A binder for this site has to cover a surface of mixed chemistry, where exposed leucines and a phenylalanine lie among acidic side chains, small polar residues and stretches of accessible backbone. The target is the pentacotripeptide-repeat region of a PRORP domain-containing protein from Selaginella moellendorffii, and the binder is a 64-residue minibinder that meets it with two helices.

Target sequence: MSKRTLVTWTALIAGYAHFGHGRDAIQIFHEMEVEGIDPDDLCFLKVISACTHIGLLEKALNYLLSMSSDHCLEPSQEHYVCVADGFGRIGNLKRAEEVIYGMPYKPNAEALGALLGACRIHPQNSPTIGKRAANQVLRDNNPKDVHRLLHIFT

Starting design: SFIIMLLEKLLRRLKRKIKKLKKKIKNGNGSKKIKKKLKKFKKIYKRYFKLYKKKVKIYKKEQQ

Backbone model:
């Protein structure tokens, strides 16, 4: 009798999340833990994504914190960006910015791009957040990222 | 501040986890795996405590 592997559990979580069944993806993650299978960074990314796509942002934050507090996993920029994207989609640009600038990394192009993308979608919510993110891109002097972000603002 | 509150929550959770692991080791239940976990949690705690202090310092400066 073979147990499901972490890879199989992660694929199930990702599949349910992709088809809009985020609550089921969360339940499958719980079932994996009950069966004694330890999640990795990718598995957490999938369940965090499931939470953010259905608007469960507090649960997404709790998963993000539990990576470190319960599993000895250090979230990557990608995990923080996933949570920030969730806040950005609902128009909470202040929280999205706080997540990006609160991570223990200098924001990379993906992180700043996510924040600027949220500002483009919700231009009336916080114009100063978009200006700060654009200014940081200019200070970092990354020609590829500057070009892409200038296109967003033009 | 939202990020300061999140970091405080994380640090409290890490402190509790570290305390539990230290107790296991003190009581003679400390395997190699448990000692390795304790070292990892301490390293993570130190990193986030440093970040927390930095954010608190910036926040206090903005209040002046």
């Amino acid at each position: 009798m073979s147990k499901r592997t972490l890879v199989t559990w992660t694929a199930l979580i990702a599949g349910y999340a992709h088809f809009g069944h985020g609550r089921d993806a969360i339940q499958i993650f719980h079932e994996m833990e009950v069966e004694g299978i330890d999640p990795d960074d990718l598995c957490f990314l999938k369940v965090i994504s499931a939470c953010t796509h259905i608007g469960l942002l507090e649960k997404a934050l709790n998963y993000l914190l539990s990576m470190s507090s319960d599993h000895c996993l250090e979230p990557s920029q990608e995990h923080y960006v996933c949570v920030a994207d969730g806040f950005g989609r609902i128009g909470n640009l202040k929280r999205a910015e706080e997540v990006i600038y609160g991570m223990p990394y200098k924001p990379n192009a993906e992180a700043l791009g996510a924040l600027l993308g949220a500002c483009r979608i919700h231009p009336q919510n916080s114009p100063t957040i978009g200006k700060r993110a654009a200014n940081q891109v200019l200070r970092d002097n990354n020609p590829k990222d500057v070009h892409r972000l200038l296109h967003i603002f033009t | 501040s939202f990020i300061i509150m999140l970091l405080e929550k994380l640090l409290r959770r890490l402190k509790r986890k570290i305390k539990k692991l230290k107790k296991k080791i003190k009581n003679g239940n400390g395997s190699k795996k448990i000692k390795k976990k304790l070292k990892k949690f301490k390293k993570i705690y130190k990193r986030y405590f440093k970040l927390y202090k930095k954010k608190v310092k910036i926040y206090k400066k903005e209040q002046q």

Every structure here is computed, and every gain, loss or tie is an estimate rather than a measurement. Changes are always to the binder, and each mutant is made from the working design, the best so far, and compared with it.

## Leu6→Glu, Arg13→Gln and Lys55→Thr

In the first helix, Leu6 rests on target Leu61, while Arg13 hydrogen-bonds to target Asn62 and lies against Leu65 and Ser69. Lys55, in the second helix, bonds to the backbone of target Tyr101. The predicted outcome is a large loss of affinity, and the mutant cannot be placed reliably on the target. A carboxylate beside a leucine is a plausible cost, but the three changes cannot be separated.

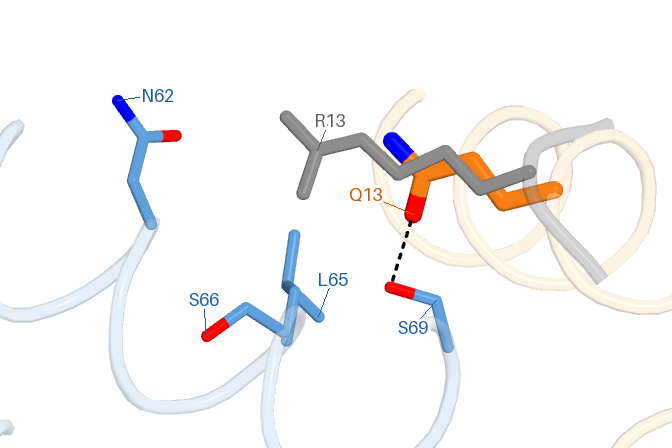
Arg13→Gln beside target Asn62, Leu65 and Ser69, with the old side chain gray, the new one orange and target residues blue. Dashes in these pictures mark polar contacts in a single prediction; the text counts only contacts that most of the models share.

## Leu10→Asn

Leu10, in the first helix, sits against target Leu65. Replacing it with asparagine destabilizes the modelled complex. Asn10 still touches Leu65 and adds a hydrogen bond to target Ser68, but that bond probably does not repay the loss of a leucine-to-leucine contact and the cost of stripping water from an amide.

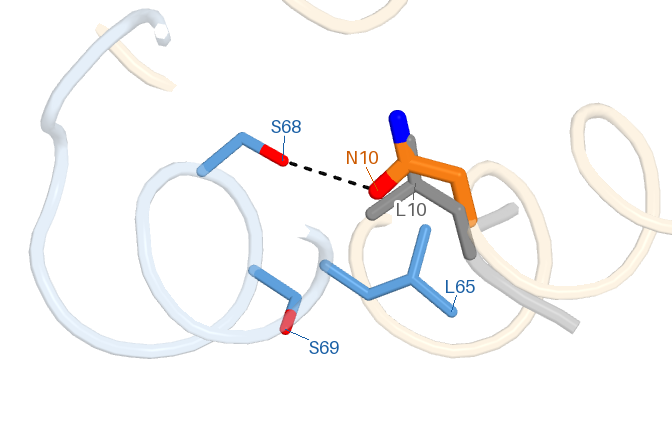
Leu10→Asn with target Leu65, Ser68 and Ser69.

## Lys55→Arg

This change keeps the positive charge on the residue that bonds to the backbone of target Tyr101. It is predicted to be neutral for binding. Arg55 only grazes Tyr101, while binder Ile3 gains contacts with target Glu98, so the lysine's bond seems either minor or easily offset.

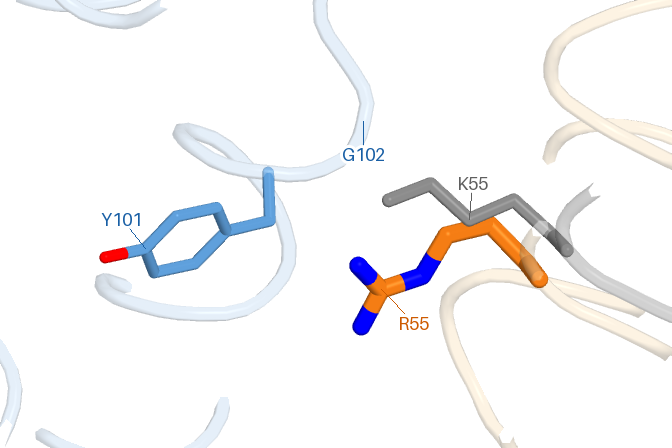
Lys55→Arg with target Tyr101 and Gly102.

## Arg13→Asp

Here the charge is reversed on the arginine that spans target Asn62, Leu65 and Ser69. Against the target, the mutant comes out about level with the working design. Asp13 loses nearly all those contacts and just brushes Ser69, which suggests that the arginine contributes less in this setting than its reach implies.

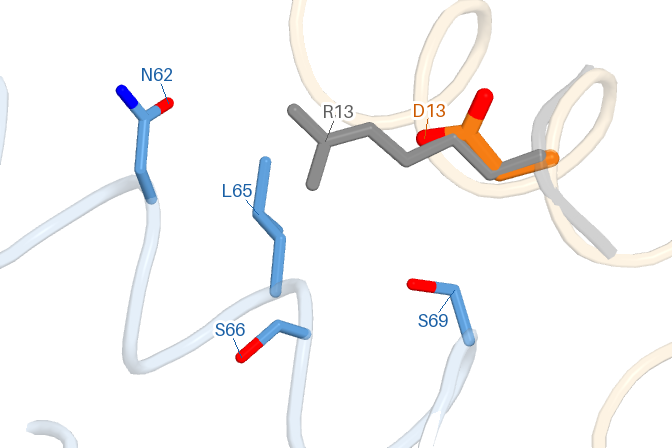
Arg13→Asp with target Asn62, Leu65 and Ser69.

## Phe41→Tyr, Arg47→Phe and Lys55→Val

All three lie in the second helix. Phe41 covers target Ser69 and Cys72, Arg47 pairs with target Glu74 and touches Pro104, and Lys55 bonds to the target's Tyr101 backbone. Bearing these changes, the binder is predicted to bind far less strongly, and no trustworthy arrangement of the complex emerges. Phenylalanine cannot replace the salt bridge and valine is a poor helix former, though neither can be blamed individually.

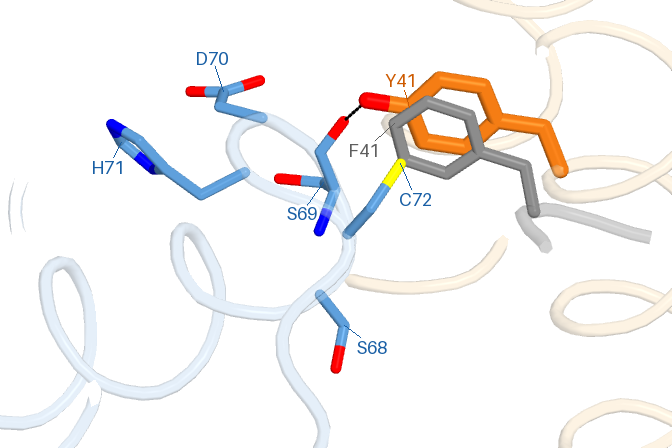
Phe41→Tyr beside target Ser69, Asp70 and Cys72.

## Phe2→Leu

At the start of the first helix, Phe2 nestles among target Leu61, Phe87, Arg95 and Glu98. With leucine there, predicted engagement of the target persists essentially unchanged. Leu2 reaches only Arg95 and Glu98, but binder Leu6 picks up target Leu65 and binder Lys17 pairs with target Asp70. These gains may offset the smaller side chain and a lost bond between binder Tyr48 and target Tyr80.

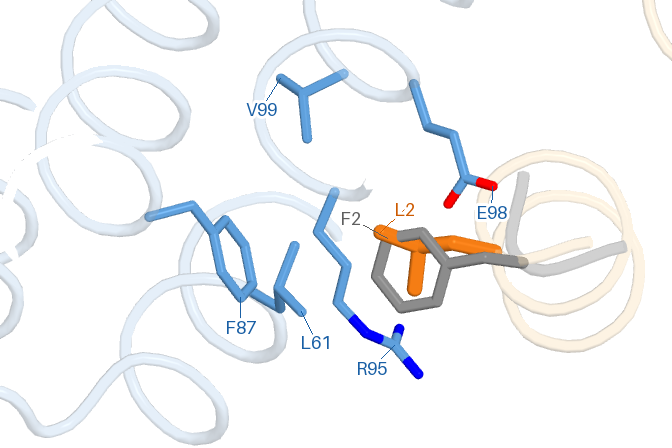
Phe2→Leu with target Leu61, Phe87, Arg95 and Glu98.

## Leu51→Ala

Leu51, in the second helix, leans on target Pro104. The prediction for alanine is a loss of affinity. Ala51 still touches the proline, so the contacts do not readily explain the result, although a methyl group presumably covers less of the ring.

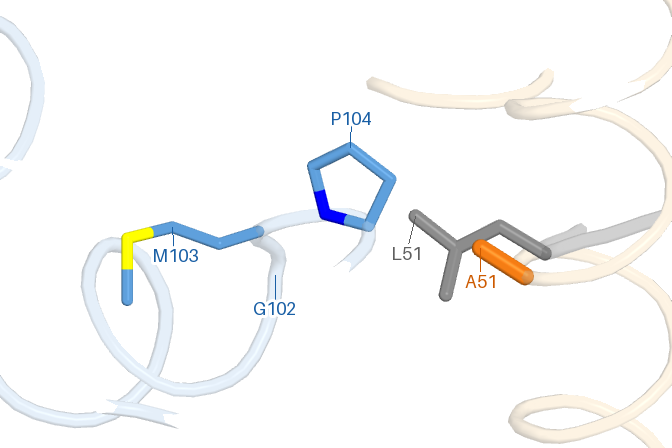
Leu51→Ala with target Gly102, Met103 and Pro104.

## Lys17→Ser

Lys17, farther along the first helix, makes only glancing contact with target Ser69 and Asp70. Serine here greatly stabilizes the predicted complex. Its hydroxyl bonds to the backbone of Ser69, binder Arg13 now bonds to Ser69 and forms a salt bridge with Asp70, and binder Phe41 also reaches Asp70. A short side chain probably lets this part of the binder settle closer. The mutant becomes the working design.

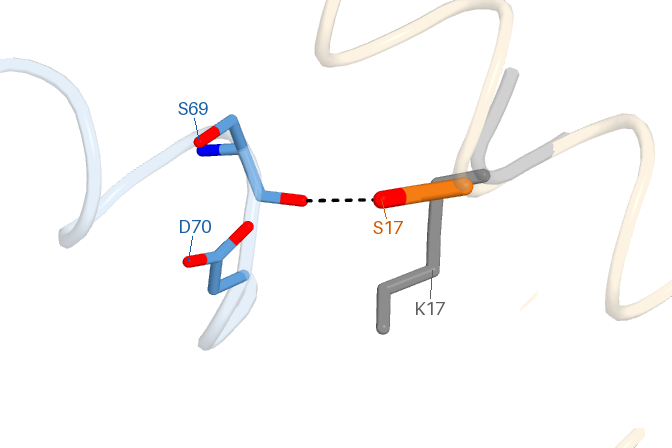
Lys17→Ser with target Ser69 and Asp70.

## Leu7→Tyr

Leu7, in the first helix, has no lasting contact with the target. The change to tyrosine is predicted to help binding. Tyr7 hydrogen-bonds to the backbone of target Gly102, and the backbone at binder Phe2 and Ile3 now bonds to target Glu98. The long, rigid side chain seems to carry a hydroxyl to a partner that leucine cannot use, perhaps steadying the end of the helix. Tyr7 is carried forward.

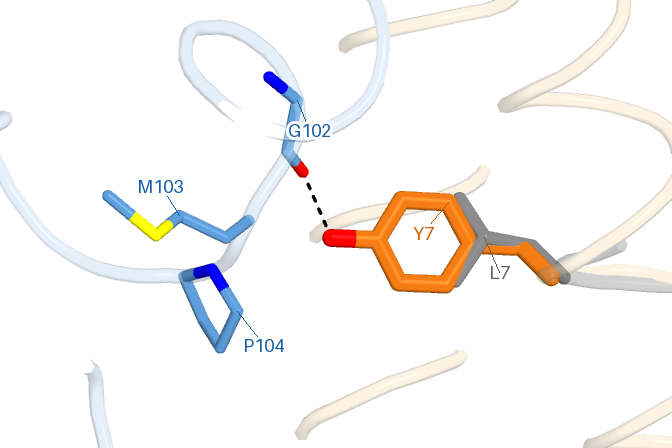
Leu7→Tyr with target Gly102, Met103 and Pro104.

## Phe2→Asn, Ile3→His and Phe41→Tyr

Phe2 fills the patch formed by target Leu61, Phe87, Arg95, Glu98 and Val99. Ile3 touches target Glu98 and Gly102, and Phe41 covers target Ser69, Asp70 and Cys72. The computed result is a large step back from the working design. Asn2 hardly reaches Glu98, His3 lies against Glu98 and target Tyr101, and both backbone bonds to Glu98 disappear. Tyr41 keeps the old contacts and adds bonds to the backbone of Ser69 and Asp70. The vacated hydrophobic patch is the likeliest cause, though it is not tested separately.

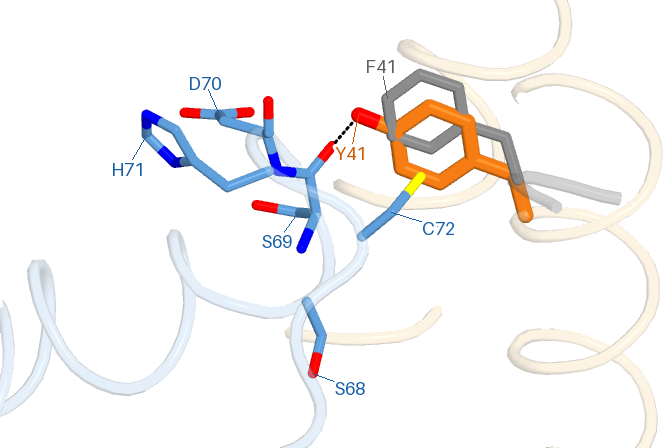
Phe41→Tyr among target Ser68, Ser69, Asp70 and Cys72.

## Phe2→Met, Arg13→Gln and Lys37→Leu

Phe2 occupies that same patch, Arg13 touches target Asn62, Leu65, Ser69 and Asp70, and Lys37 lies on target Cys72 from the second helix. So changed, the binder is expected to hold the target much less strongly. Met2 keeps Arg95 and Glu98 but loses the hydrophobic partners, Gln13 keeps only Ser69, and Leu37 still touches Cys72. Positions 2 and 13 each tolerated a change earlier, so the cost may be cumulative or depend on the contacts formed since.

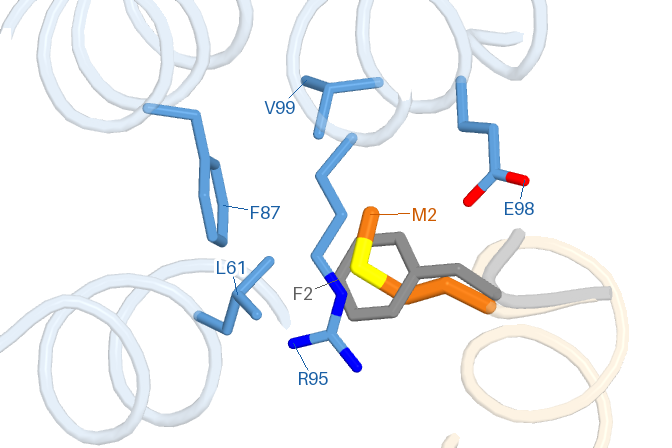
Phe2→Met with target Leu61, Phe87, Arg95, Glu98 and Val99.

## Ser17→Tyr

Ser17 bonds to the backbone of target Ser69. With tyrosine in its place, modelled engagement wanes sharply. Tyr17 scarcely touches Ser69, and the losses spread along the helix to the bonds with target Asn62 and Glu98. Like lysine, tyrosine is probably too long for so close an approach, despite its hydroxyl.

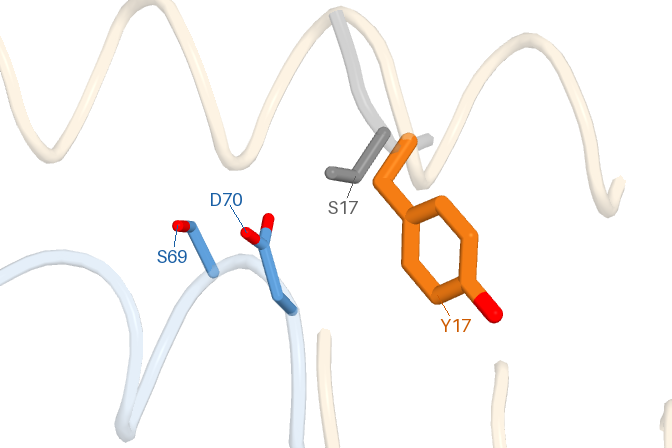
Ser17→Tyr with target Ser69 and Asp70.

## Phe2→Gln, Ile3→Tyr and Lys9→Tyr

Phe2 and Ile3 hold the tip of the first helix against the target around Phe87, Glu98 and Gly102, and Lys9 lies on target Leu65. Affinity is predicted to fall steeply. Gln2 and Tyr3 touch only Glu98, without their backbone bonds, while Tyr9 keeps Leu65. A polar residue at position 2 again accompanies an emptied patch, but the other changes may share the blame.

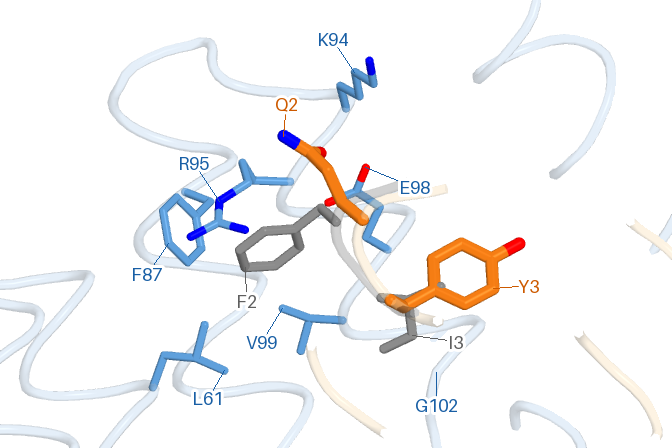
Phe2→Gln and Ile3→Tyr with target Leu61, Phe87, Glu98 and Gly102.

## Ser17→Thr

Threonine adds a methyl group to the side chain that bonds to the backbone of target Ser69. This leaves the computed stability of the complex about the same. Thr17 makes the same bond, consistent with a preference for a hydroxyl on a short side chain. Serine stays.

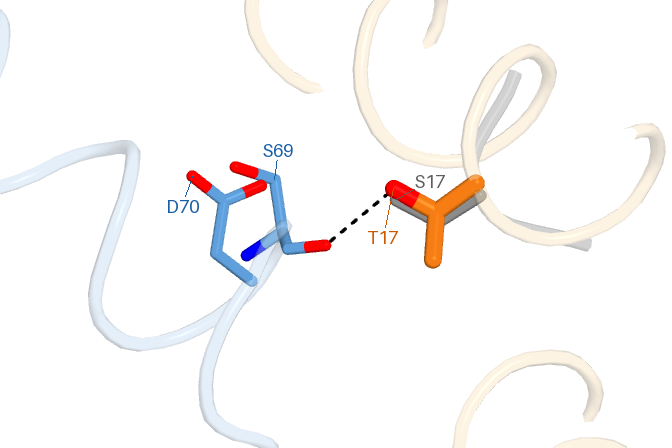
Ser17→Thr with target Ser69 and Asp70.

## Lys37→Arg

Lys37 rests against target Cys72. Arginine makes no appreciable difference to predicted binding. Arg37 keeps that contact and adds a bond to the backbone of target Asp70, which may be worth little more than the bonds to water it replaces.

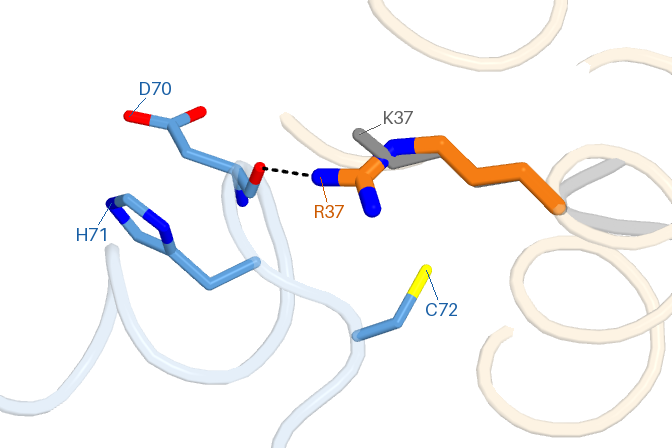
Lys37→Arg with target Asp70, His71 and Cys72.

## Arg47→Lys

Arg47 lies against target Glu74 and forms a salt bridge with it. In the prediction, the lysine mutant ties with the working design. Lys47 keeps the salt bridge with less packing, so either positive side chain appears to serve. Arginine stays.

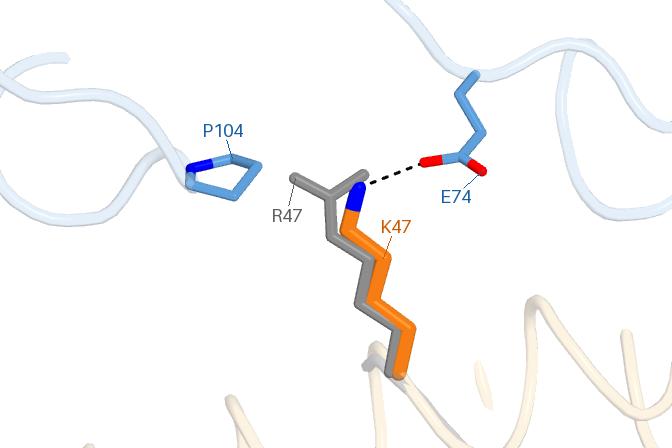
Arg47→Lys with target Glu74 and Pro104.

## Arg47→Lys, Leu51→His and Lys55→Gln

Along one face of the second helix, Arg47 pairs with target Glu74, Leu51 now only skims target Pro104, and Lys55 bonds to the target's Tyr101 backbone and touches Gly102. With these changes, the binder is predicted to bind more strongly. Lys47 keeps the salt bridge, His51 lies on Pro104 and bonds to the Gly102 backbone, and Gln55 touches Gly102 but gives up Tyr101. Histidine offers both a flat face and a hydrogen-bond donor, which may suit this spot. Lys47 was neutral alone, so the gain probably involves the other two, whose shares are unknown. All three are carried forward.

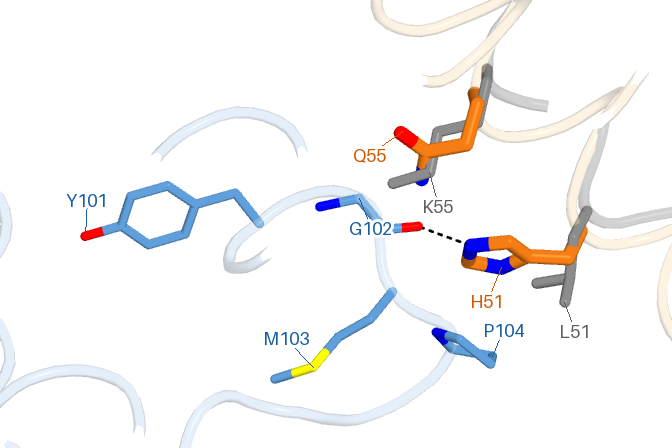
Lys55→Gln and Leu51→His with target Tyr101, Gly102 and Pro104.

## Leu6→Gln, Leu10→Val and Phe41→Met

Leu6 covers target Leu61 and Leu65, Leu10 also covers Leu65, and Phe41 spans target Ser69, Asp70 and Cys72. Predicted engagement of the target weakens greatly. Gln6 almost leaves both leucines, Val10 keeps Leu65, and Met41 loses Ser69. Binder Phe2 also loses target Phe87 and its backbone bond to Glu98. Thinner hydrophobic packing is the likely cause, though no change is isolated.

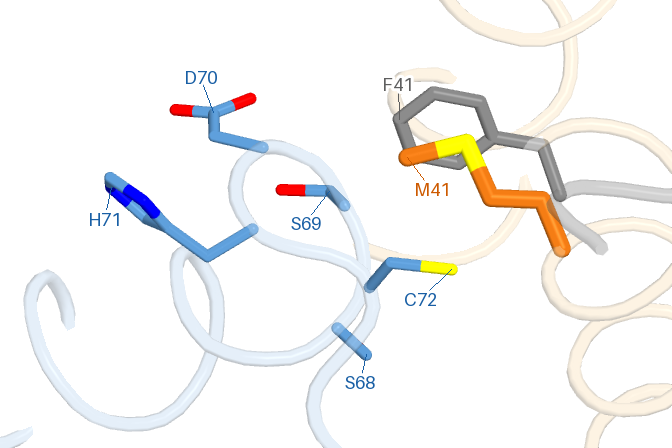
Phe41→Met with target Ser69, Asp70 and Cys72.

## What the target wants

The best design overall carries Leu7→Tyr, Lys17→Ser, Arg47→Lys, Leu51→His and Lys55→Gln. It is predicted to bind far better than the starting design, and its interface is modelled with confidence.

Final design: SFIIMLYEKLLRRLKRSIKKLKKKIKNGNGSKKIKKKLKKFKKIYKKYFKHYKKQVKIYKKEQQ

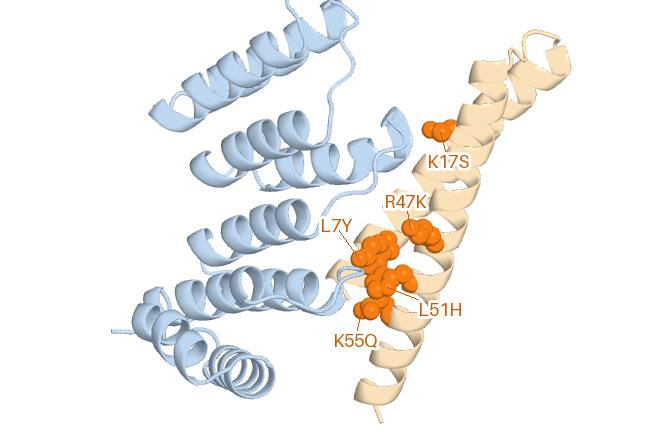
The final complex, with the target pale blue, the binder pale orange and the side chains that differ from the start as orange spheres.

The predictions favor hydrophobic side chains at binder positions 2, 6 and 10, covering target Leu61, Leu65, Phe87 and Val99. Leucine can stand in for Phe2, at least in the starting design. Polar replacements along this strip fare poorly, although only position 10 shows that in isolation. Phe41 covers target Ser69, Asp70 and Cys72, and every mutant that replaces it does badly, always alongside other changes.

Around that packing, the predictions favor side chains sized to bond with the target's backbone: serine or threonine at 17 for Ser69, tyrosine at 7 for Gly102 and, less certainly, histidine at 51, accompanied by Gln55, for Gly102 and Pro104. Either lysine or arginine at 47 serves target Glu74. The models argue against a long or bulky residue at 17, alanine at 51, and giving up hydrophobic contact for an extra hydrogen bond.